Sequence changes in an antibody Fv designed against an Mrr N-terminal domain-containing protein

Target, an Mrr N-terminal domain-containing protein from Sphingobacteriaceae (possibly a single domain of it): MATKEQIKAEIFFSMFKRLHAPVINDIVVVGIVRALLNKKYQYHLDTDEFNTIGDELADAHLFRWNDNGQLALTAEGLAYMTRFK

Starting Fv, with the heavy chain (HC) and light chain (LC) each numbered sequentially: VH: DVQLQESGPSLVKPSQTLSLTCSVTGDLGIFTVWSWIRKFPGNRLEYMGYVNYDGDARYNPSLKSRISITRDTSKNQYYLDLNSVTTEDTATYYCANGAGTYWGQGTLVTVSA VL: DIVLTQSPATLSVTPGNSVSLSCRASQSVSLNLHWYQQKSHESPRLLIKFANRLDSGIPSRFSGSGSGTDFTLSINSVETEDFGMYFCQQVYSFPFTFGGGTKLEIK

All structures and binding outcomes here are computed predictions, and none has been tested by experiment.

(1) The first variant carries LC F50Y and LC F96H. LC F50, in CDR-L2, packs against target D55, A58, D59 and W65, and LC F96, in CDR-L3, against target H61. What the pair does is boost predicted binding, and the variant becomes the current lead. LC Y50 retains most of the ring packing and adds hydrogen bonds to the D59 side chain and the backbone of D55 and D59, while LC H96 still meets H61. A hydroxyl plausibly suits this acidic stretch of helix, although the two changes are not separated.

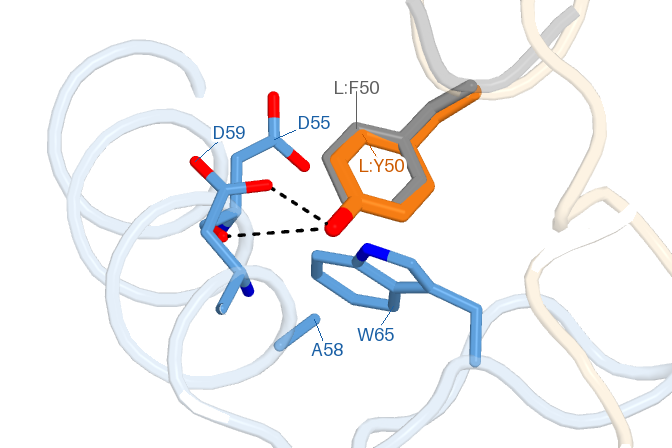
LC F50Y beside target D55, A58, D59 and W65, with the old side chain gray, the new one orange and target residues blue. Dashes in these pictures mark polar contacts in a single prediction; some don't hold up in repeat predictions, and the text doesn't count them.

(2) HC I30L is combined with LC S30T. HC I30, in CDR-H1, only grazes target E5, whereas LC S30, in CDR-L1, rests against target N66 and D67 and hydrogen-bonds to D67. The predicted effect on binding is detrimental, and the lead is retained. HC L30 remains peripheral. LC T30 keeps the packing but exchanges the D67 bond for one to the backbone of target W65, suggesting that the added methyl group redirects the hydroxyl.

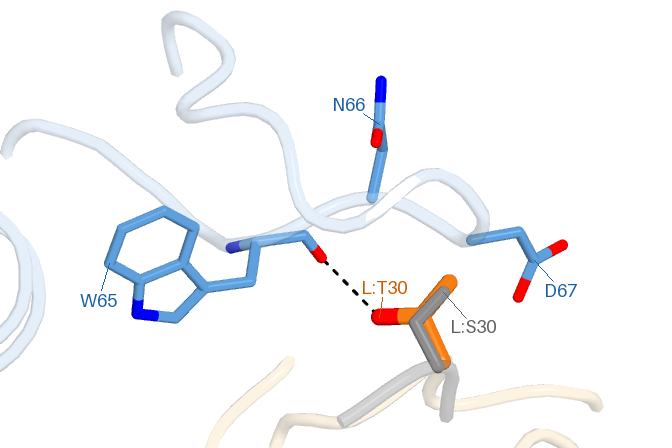
LC S30T with target W65, N66 and D67.

(3) The changes are HC A99G, LC R53N and LC Y92L. HC A99, in CDR-H3, lies against target D59. LC R53 contacts target N51 and forms a salt bridge with D55, and LC Y92 packs against target R64 and bonds to it through its own backbone. The predicted binding outlook is strongly negative. No reliable complex is obtained, so new contacts cannot be read. Removing a charge and trimming two packing side chains could each contribute.

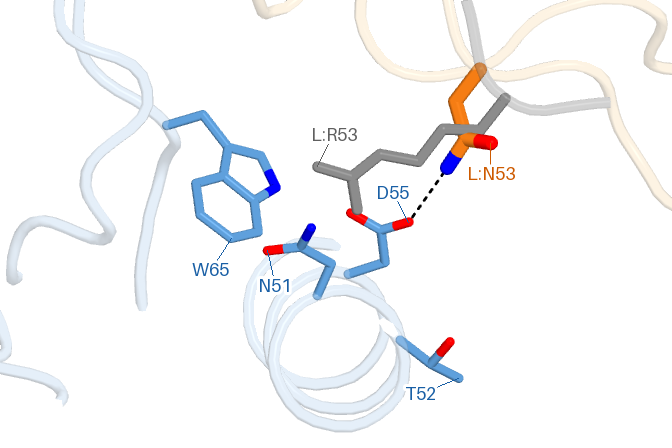
LC R53N with target N51, T52, D55 and W65.

(4) LC S30E replaces the serine bonded to target D67, and LC Y50F removes the hydroxyl from the ring lying against target D55, A58 and W65. Taken together, they appear to disfavor binding strongly in the model. LC E30 gains a salt bridge with target R64 but sits close to the like-charged D67. LC F50 packs without hydrogen bonds, and LC Y92 loses its backbone bond to R64. The new ion pair probably cannot offset the repulsion and the missing bonds.

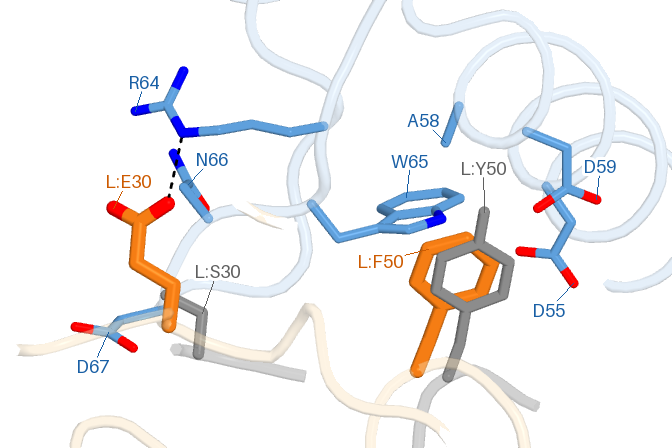
LC Y50F and LC S30E with target D55, D59, R64, W65 and D67.

(5) HC F31V shortens a CDR-H1 side chain that contacts target K8, L57, L62 and Y80, and LC Y92F alters the ring against target R64. With these changes, predicted affinity holds roughly steady, and the lead is retained. LC F92 preserves both the packing and the backbone bond, neither of which appears to need the hydroxyl. HC V31 reaches only L62, and the contacts do not explain why that loss costs so little.

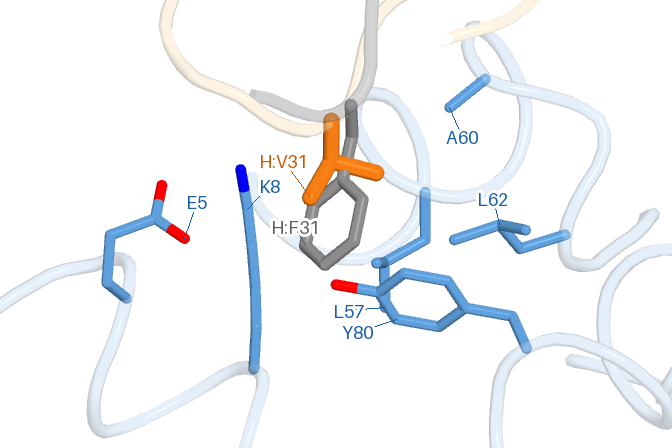
HC F31V with target K8, L57, L62 and Y80.

(6) HC F31M is paired with LC R53L. The phenylalanine occupies the largely hydrophobic patch around target L57, L62 and Y80, and the arginine pairs with target D55. If these changes were made, binding would be expected to be severely compromised. The model yields no dependable placement of the Fv. Leucine cannot supply a countercharge to D55, a plausible cause, though the methionine may share responsibility.

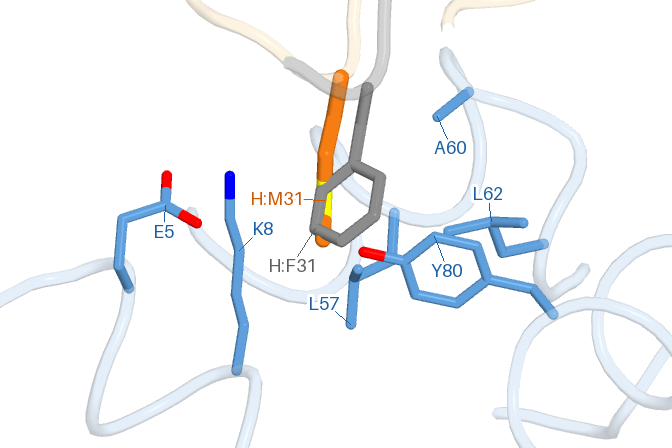
HC F31M with target K8, L57, L62 and Y80.

(7) This variant carries HC F31Y, HC G98Y and LC S28K. HC F31 sits against target K8, L57, L62 and Y80, while HC G98 and LC S28 make only marginal contact with target D59 and D67, respectively. What the three do is sharply reduce predicted binding, leaving the binding mode unresolved. All add bulk, and a ring in place of the CDR-H3 glycine may crowd the interface or distort the loop.

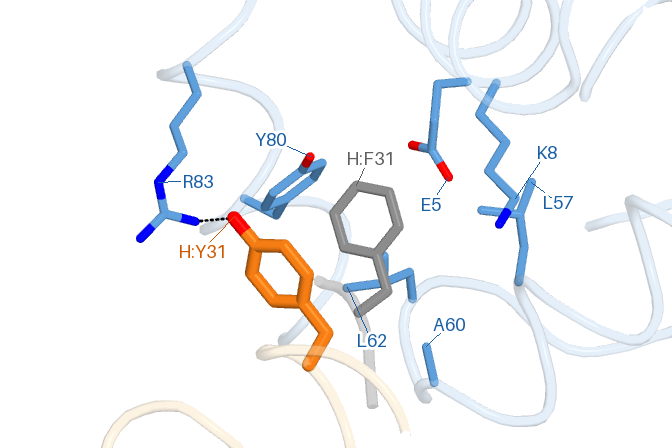
HC F31Y with target K8, L57, L62, Y80 and R83.

(8) HC F31V is combined with LC S30M and LC Y50L. The original residues contact, in turn, the target L62 patch, target N66 and D67, and the target surface from D55 to D59 together with W65. The predicted effect on binding is highly detrimental, and no credible complex emerges. Since HC V31 is tolerated in variant 5, suspicion falls on the LC changes, which both replace hydrogen-bonding side chains with nonpolar ones.

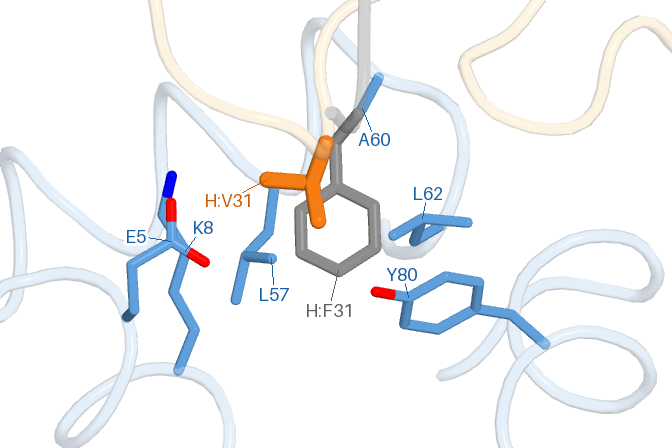
HC F31V with target E5, K8, L57, A60, L62 and Y80.

(9) The changes are HC D54E, LC N32K and LC R53N. HC D54, in CDR-H2, forms a salt bridge with target R83, LC N32 hydrogen-bonds to the backbone of target W65, and LC R53 pairs with target D55. The computed binding outlook is very poor, and the Fv cannot be placed with confidence. Glutamate preserves the HC charge, so the likelier causes are the missing countercharge to D55 and a lysine too long to reproduce the asparagine's bond.

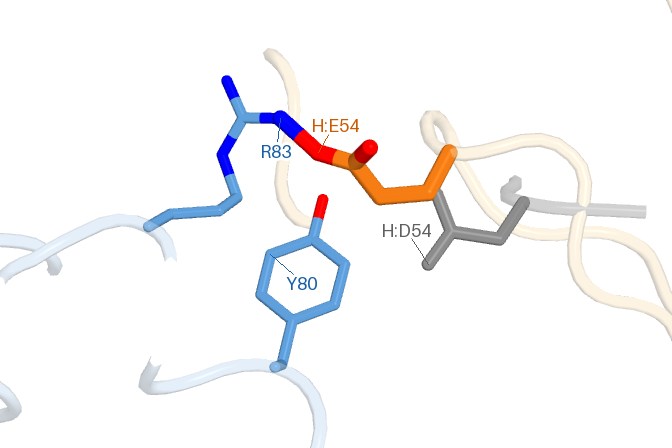
HC D54E with target Y80 and R83.

(10) HC V33T alters a CDR-H1 residue resting on target A60, and LC Y50R replaces the tyrosine bonded to target D55 and D59. Taken as a pair, they appear to weaken predicted binding greatly. HC T33 still meets A60. LC R50 forms salt bridges with both aspartates but loses the A58 contact and the D59 backbone bond, and LC S30 no longer packs against target N66. Charge pairing may be a poor substitute for the ring's fit, although a polar threonine beside A60 could also be costly.

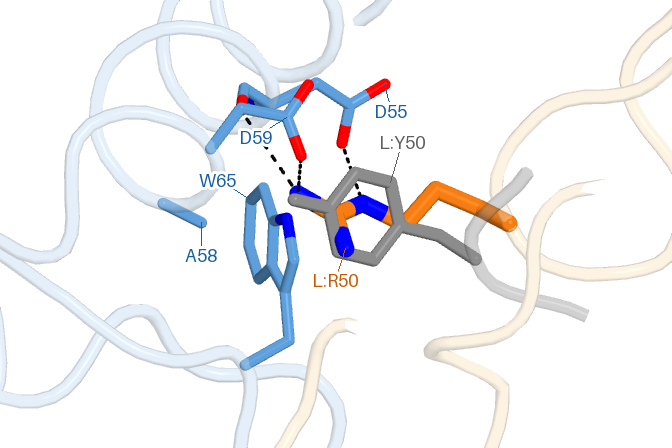
LC Y50R with target D55, A58, D59 and W65.

(11) LC K49L is combined with LC Y50W. The framework lysine only brushes target D55, while the tyrosine packs against target D55, A58 and W65 and bonds to D59. Through these changes, predicted affinity falls steeply, and the model settles on no reliable arrangement. Tryptophan is larger and lacks the hydroxyl, and leucine removes a positive charge near the target's aspartates. Either could be responsible.

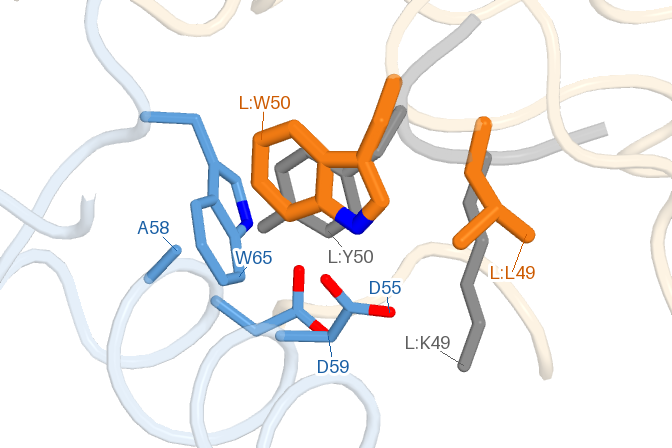
LC Y50W and LC K49L with target D55, A58, D59 and W65.

(12) HC F31M and LC Y50M replace two rings, one against target L57, L62 and Y80 and the other against target D55, A58 and W65. If both were made, binding would probably be badly impaired according to the model, which gives no trustworthy interface. Methionine is flexible and cannot reproduce the tyrosine's hydrogen bonds. Its cost at HC 31 is uncertain, since here and in variant 6 it accompanies the loss of a polar LC contact.

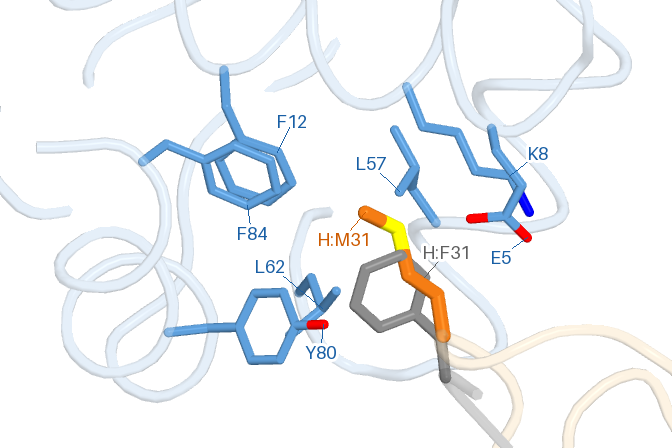
HC F31M with target K8, F12, L57, L62, Y80 and F84.

(13) This variant carries HC Y50D, HC D54N and LC Y50H. HC Y50, in CDR-H2, packs against target H61, HC D54 pairs with target R83, and LC Y50 bonds to target D55 and D59. What the set does is cut predicted binding drastically, with no well-defined complex remaining. Aspartate gives up the ring against H61, asparagine removes a charge, and histidine may be too short to reach the tyrosine's partners. Their separate costs are unknown.

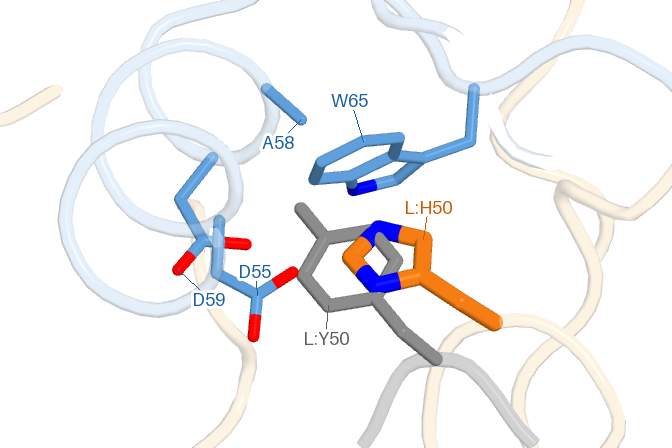
LC Y50H with target D55, A58, D59 and W65.

(14) HC D54G removes the side chain paired with target R83, and LC L31R replaces a CDR-L1 leucine that skims target W65. The predicted effect on binding is favorable, and this variant becomes the current lead. HC G54 bonds to R83 through its backbone. HC I30 gains a backbone bond to target Y80, HC N52 packs against Y80, and HC F31 reaches target A9. LC R31 has no consistent partner, and LC S30 loses its packing against target D67. Glycine may let the HC loops settle closer, although its effect is not isolated.

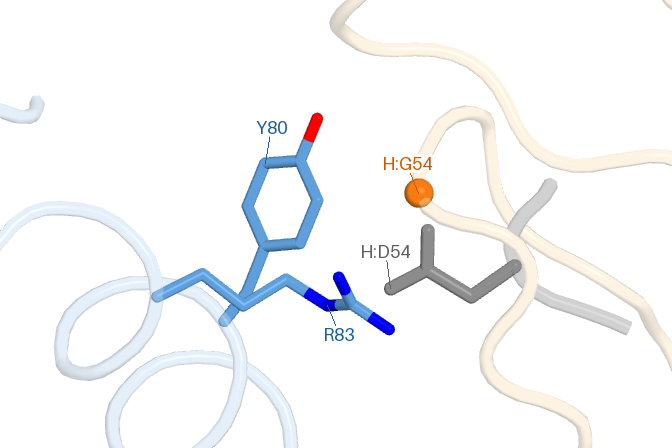
HC D54G with target Y80 and R83.

(15) HC G29N adds a side chain at a CDR-H1 position that scarcely reaches target E5. The predicted binding outlook is positive, and the variant takes over as the current lead. HC N29 hydrogen-bonds to E5, and LC S30 gains a bond to the backbone of target D67. This single change accounts for the improvement, perhaps because the amide provides a donor for a glutamate at the edge of the site.

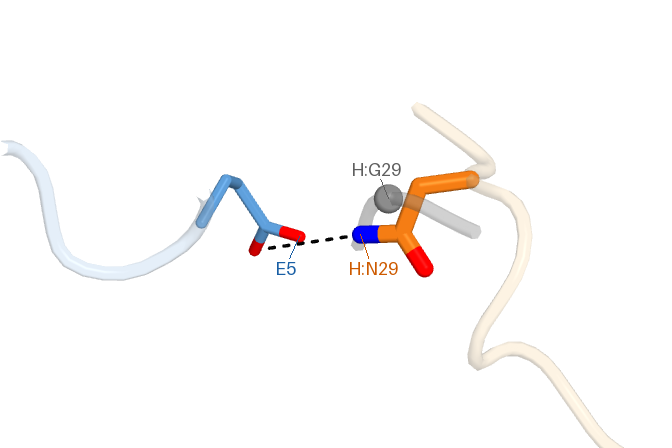
HC G29N with target E5.

(16) The changes are HC Y53D, HC G98T and LC Y50N. HC Y53 and HC G98 lie just within reach of target Y80 and D59, respectively, whereas LC Y50 packs and hydrogen-bonds extensively around target D55 and D59. Taken together, they appear highly unfavorable to predicted binding, and the Fv's position is left uncertain. Asparagine is polar but lacks the tyrosine's reach and flat surface, and both HC changes may also disturb their loops.

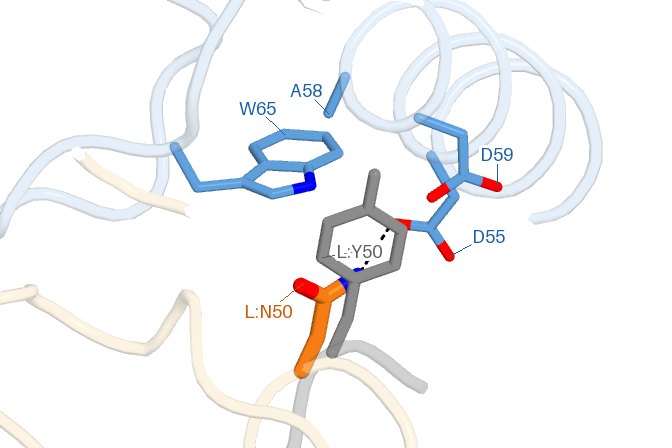
LC Y50N with target D55, A58, D59 and W65.

(17) HC R58Y is combined with LC R31N and LC R53K. HC R58, in CDR-H2, forms a salt bridge with target E76. In the model of the current lead, both LC arginines pair with target D55, and LC R31 also contacts target W65. Through these changes, predicted affinity rises, and the variant becomes the current lead. HC Y58 packs against E76, LC N31 against W65, and LC K53 maintains the bridge to D55. Framework residue HC Y47 gains a hydrogen bond to target H61, while LC K49 loses a bridge to target D59. Improved fit may outweigh the lost ion pairs, but no single change can be credited.

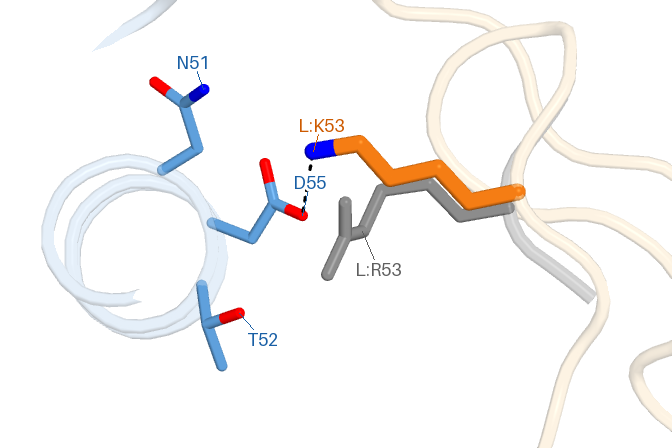
LC R53K with target N51, T52 and D55.

(18) This variant carries LC S30E, LC N32L and LC Y50F. The serine hydrogen-bonds to target D67, the asparagine to the backbone of target W65, and the tyrosine to target D55 and D59. If these changes were made, predicted binding would be gravely compromised, and the lead is retained. No dependable complex is found. A likely reason is that all three sites lose their hydrogen-bond donors, while glutamate again brings negative charge near D67.

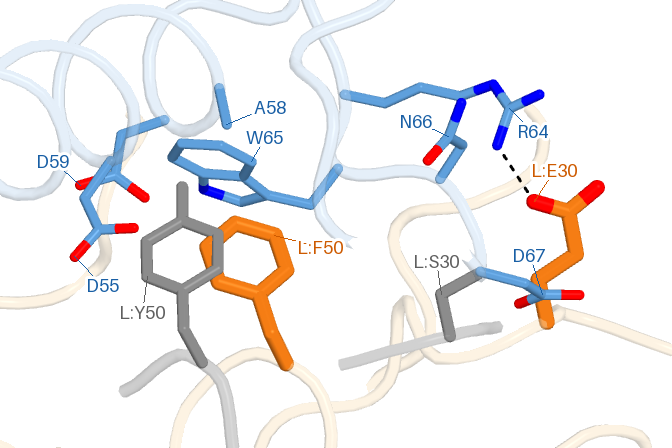
LC Y50F and LC S30E with target D55, D59, R64, W65 and D67.

Variant 17 is the best design overall and is predicted to bind far better than the starting Fv, with a confidently modelled interface. It carries HC G29N, D54G and R58Y, and LC L31N, F50Y, R53K and F96H.

Final sequence: VH: DVQLQESGPSLVKPSQTLSLTCSVTGDLNIFTVWSWIRKFPGNRLEYMGYVNYGGDAYYNPSLKSRISITRDTSKNQYYLDLNSVTTEDTATYYCANGAGTYWGQGTLVTVSA VL: DIVLTQSPATLSVTPGNSVSLSCRASQSVSNNLHWYQQKSHESPRLLIKYANKLDSGIPSRFSGSGSGTDFTLSINSVETEDFGMYFCQQVYSFPHTFGGGTKLEIK

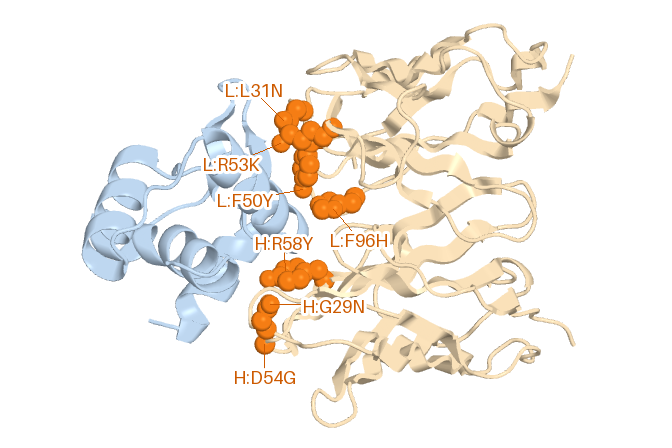
The whole final complex, with the target pale blue, the Fv pale orange and side chains that differ from the start as orange spheres.

Around target D55, A58, D59 and W65, the predictions favor tyrosine at LC 50, which combines ring packing with hydrogen bonds, and a positive side chain at LC 53. Along target W65 to D67, they favor small polar donors, namely serine at LC 30 and asparagine at LC 32. Target R64 accepts either tyrosine or phenylalanine at LC 92, and target H61 is met by HC Y47, HC Y50 and LC H96.

On the HC side, phenylalanine at position 31 covers target K8, F12, L57 and L62, although valine is tolerated in one pairing. The favored design has glycine at HC 54, bonding to target R83 through its backbone while HC D56 supplies the salt bridge, and tyrosine at HC 58 against target E76. Asparagine at HC 29 is favored, though its bond to target E5 is not evident in the final model.

The predictions argue against replacing LC Y50, neutralizing LC 53, placing an acid beside target D67 or enlarging HC G98, with the caution that each is seen only alongside other changes. Additional salt bridges do not by themselves predict better binding, and close packing with well-placed hydrogen bonds appears to matter more.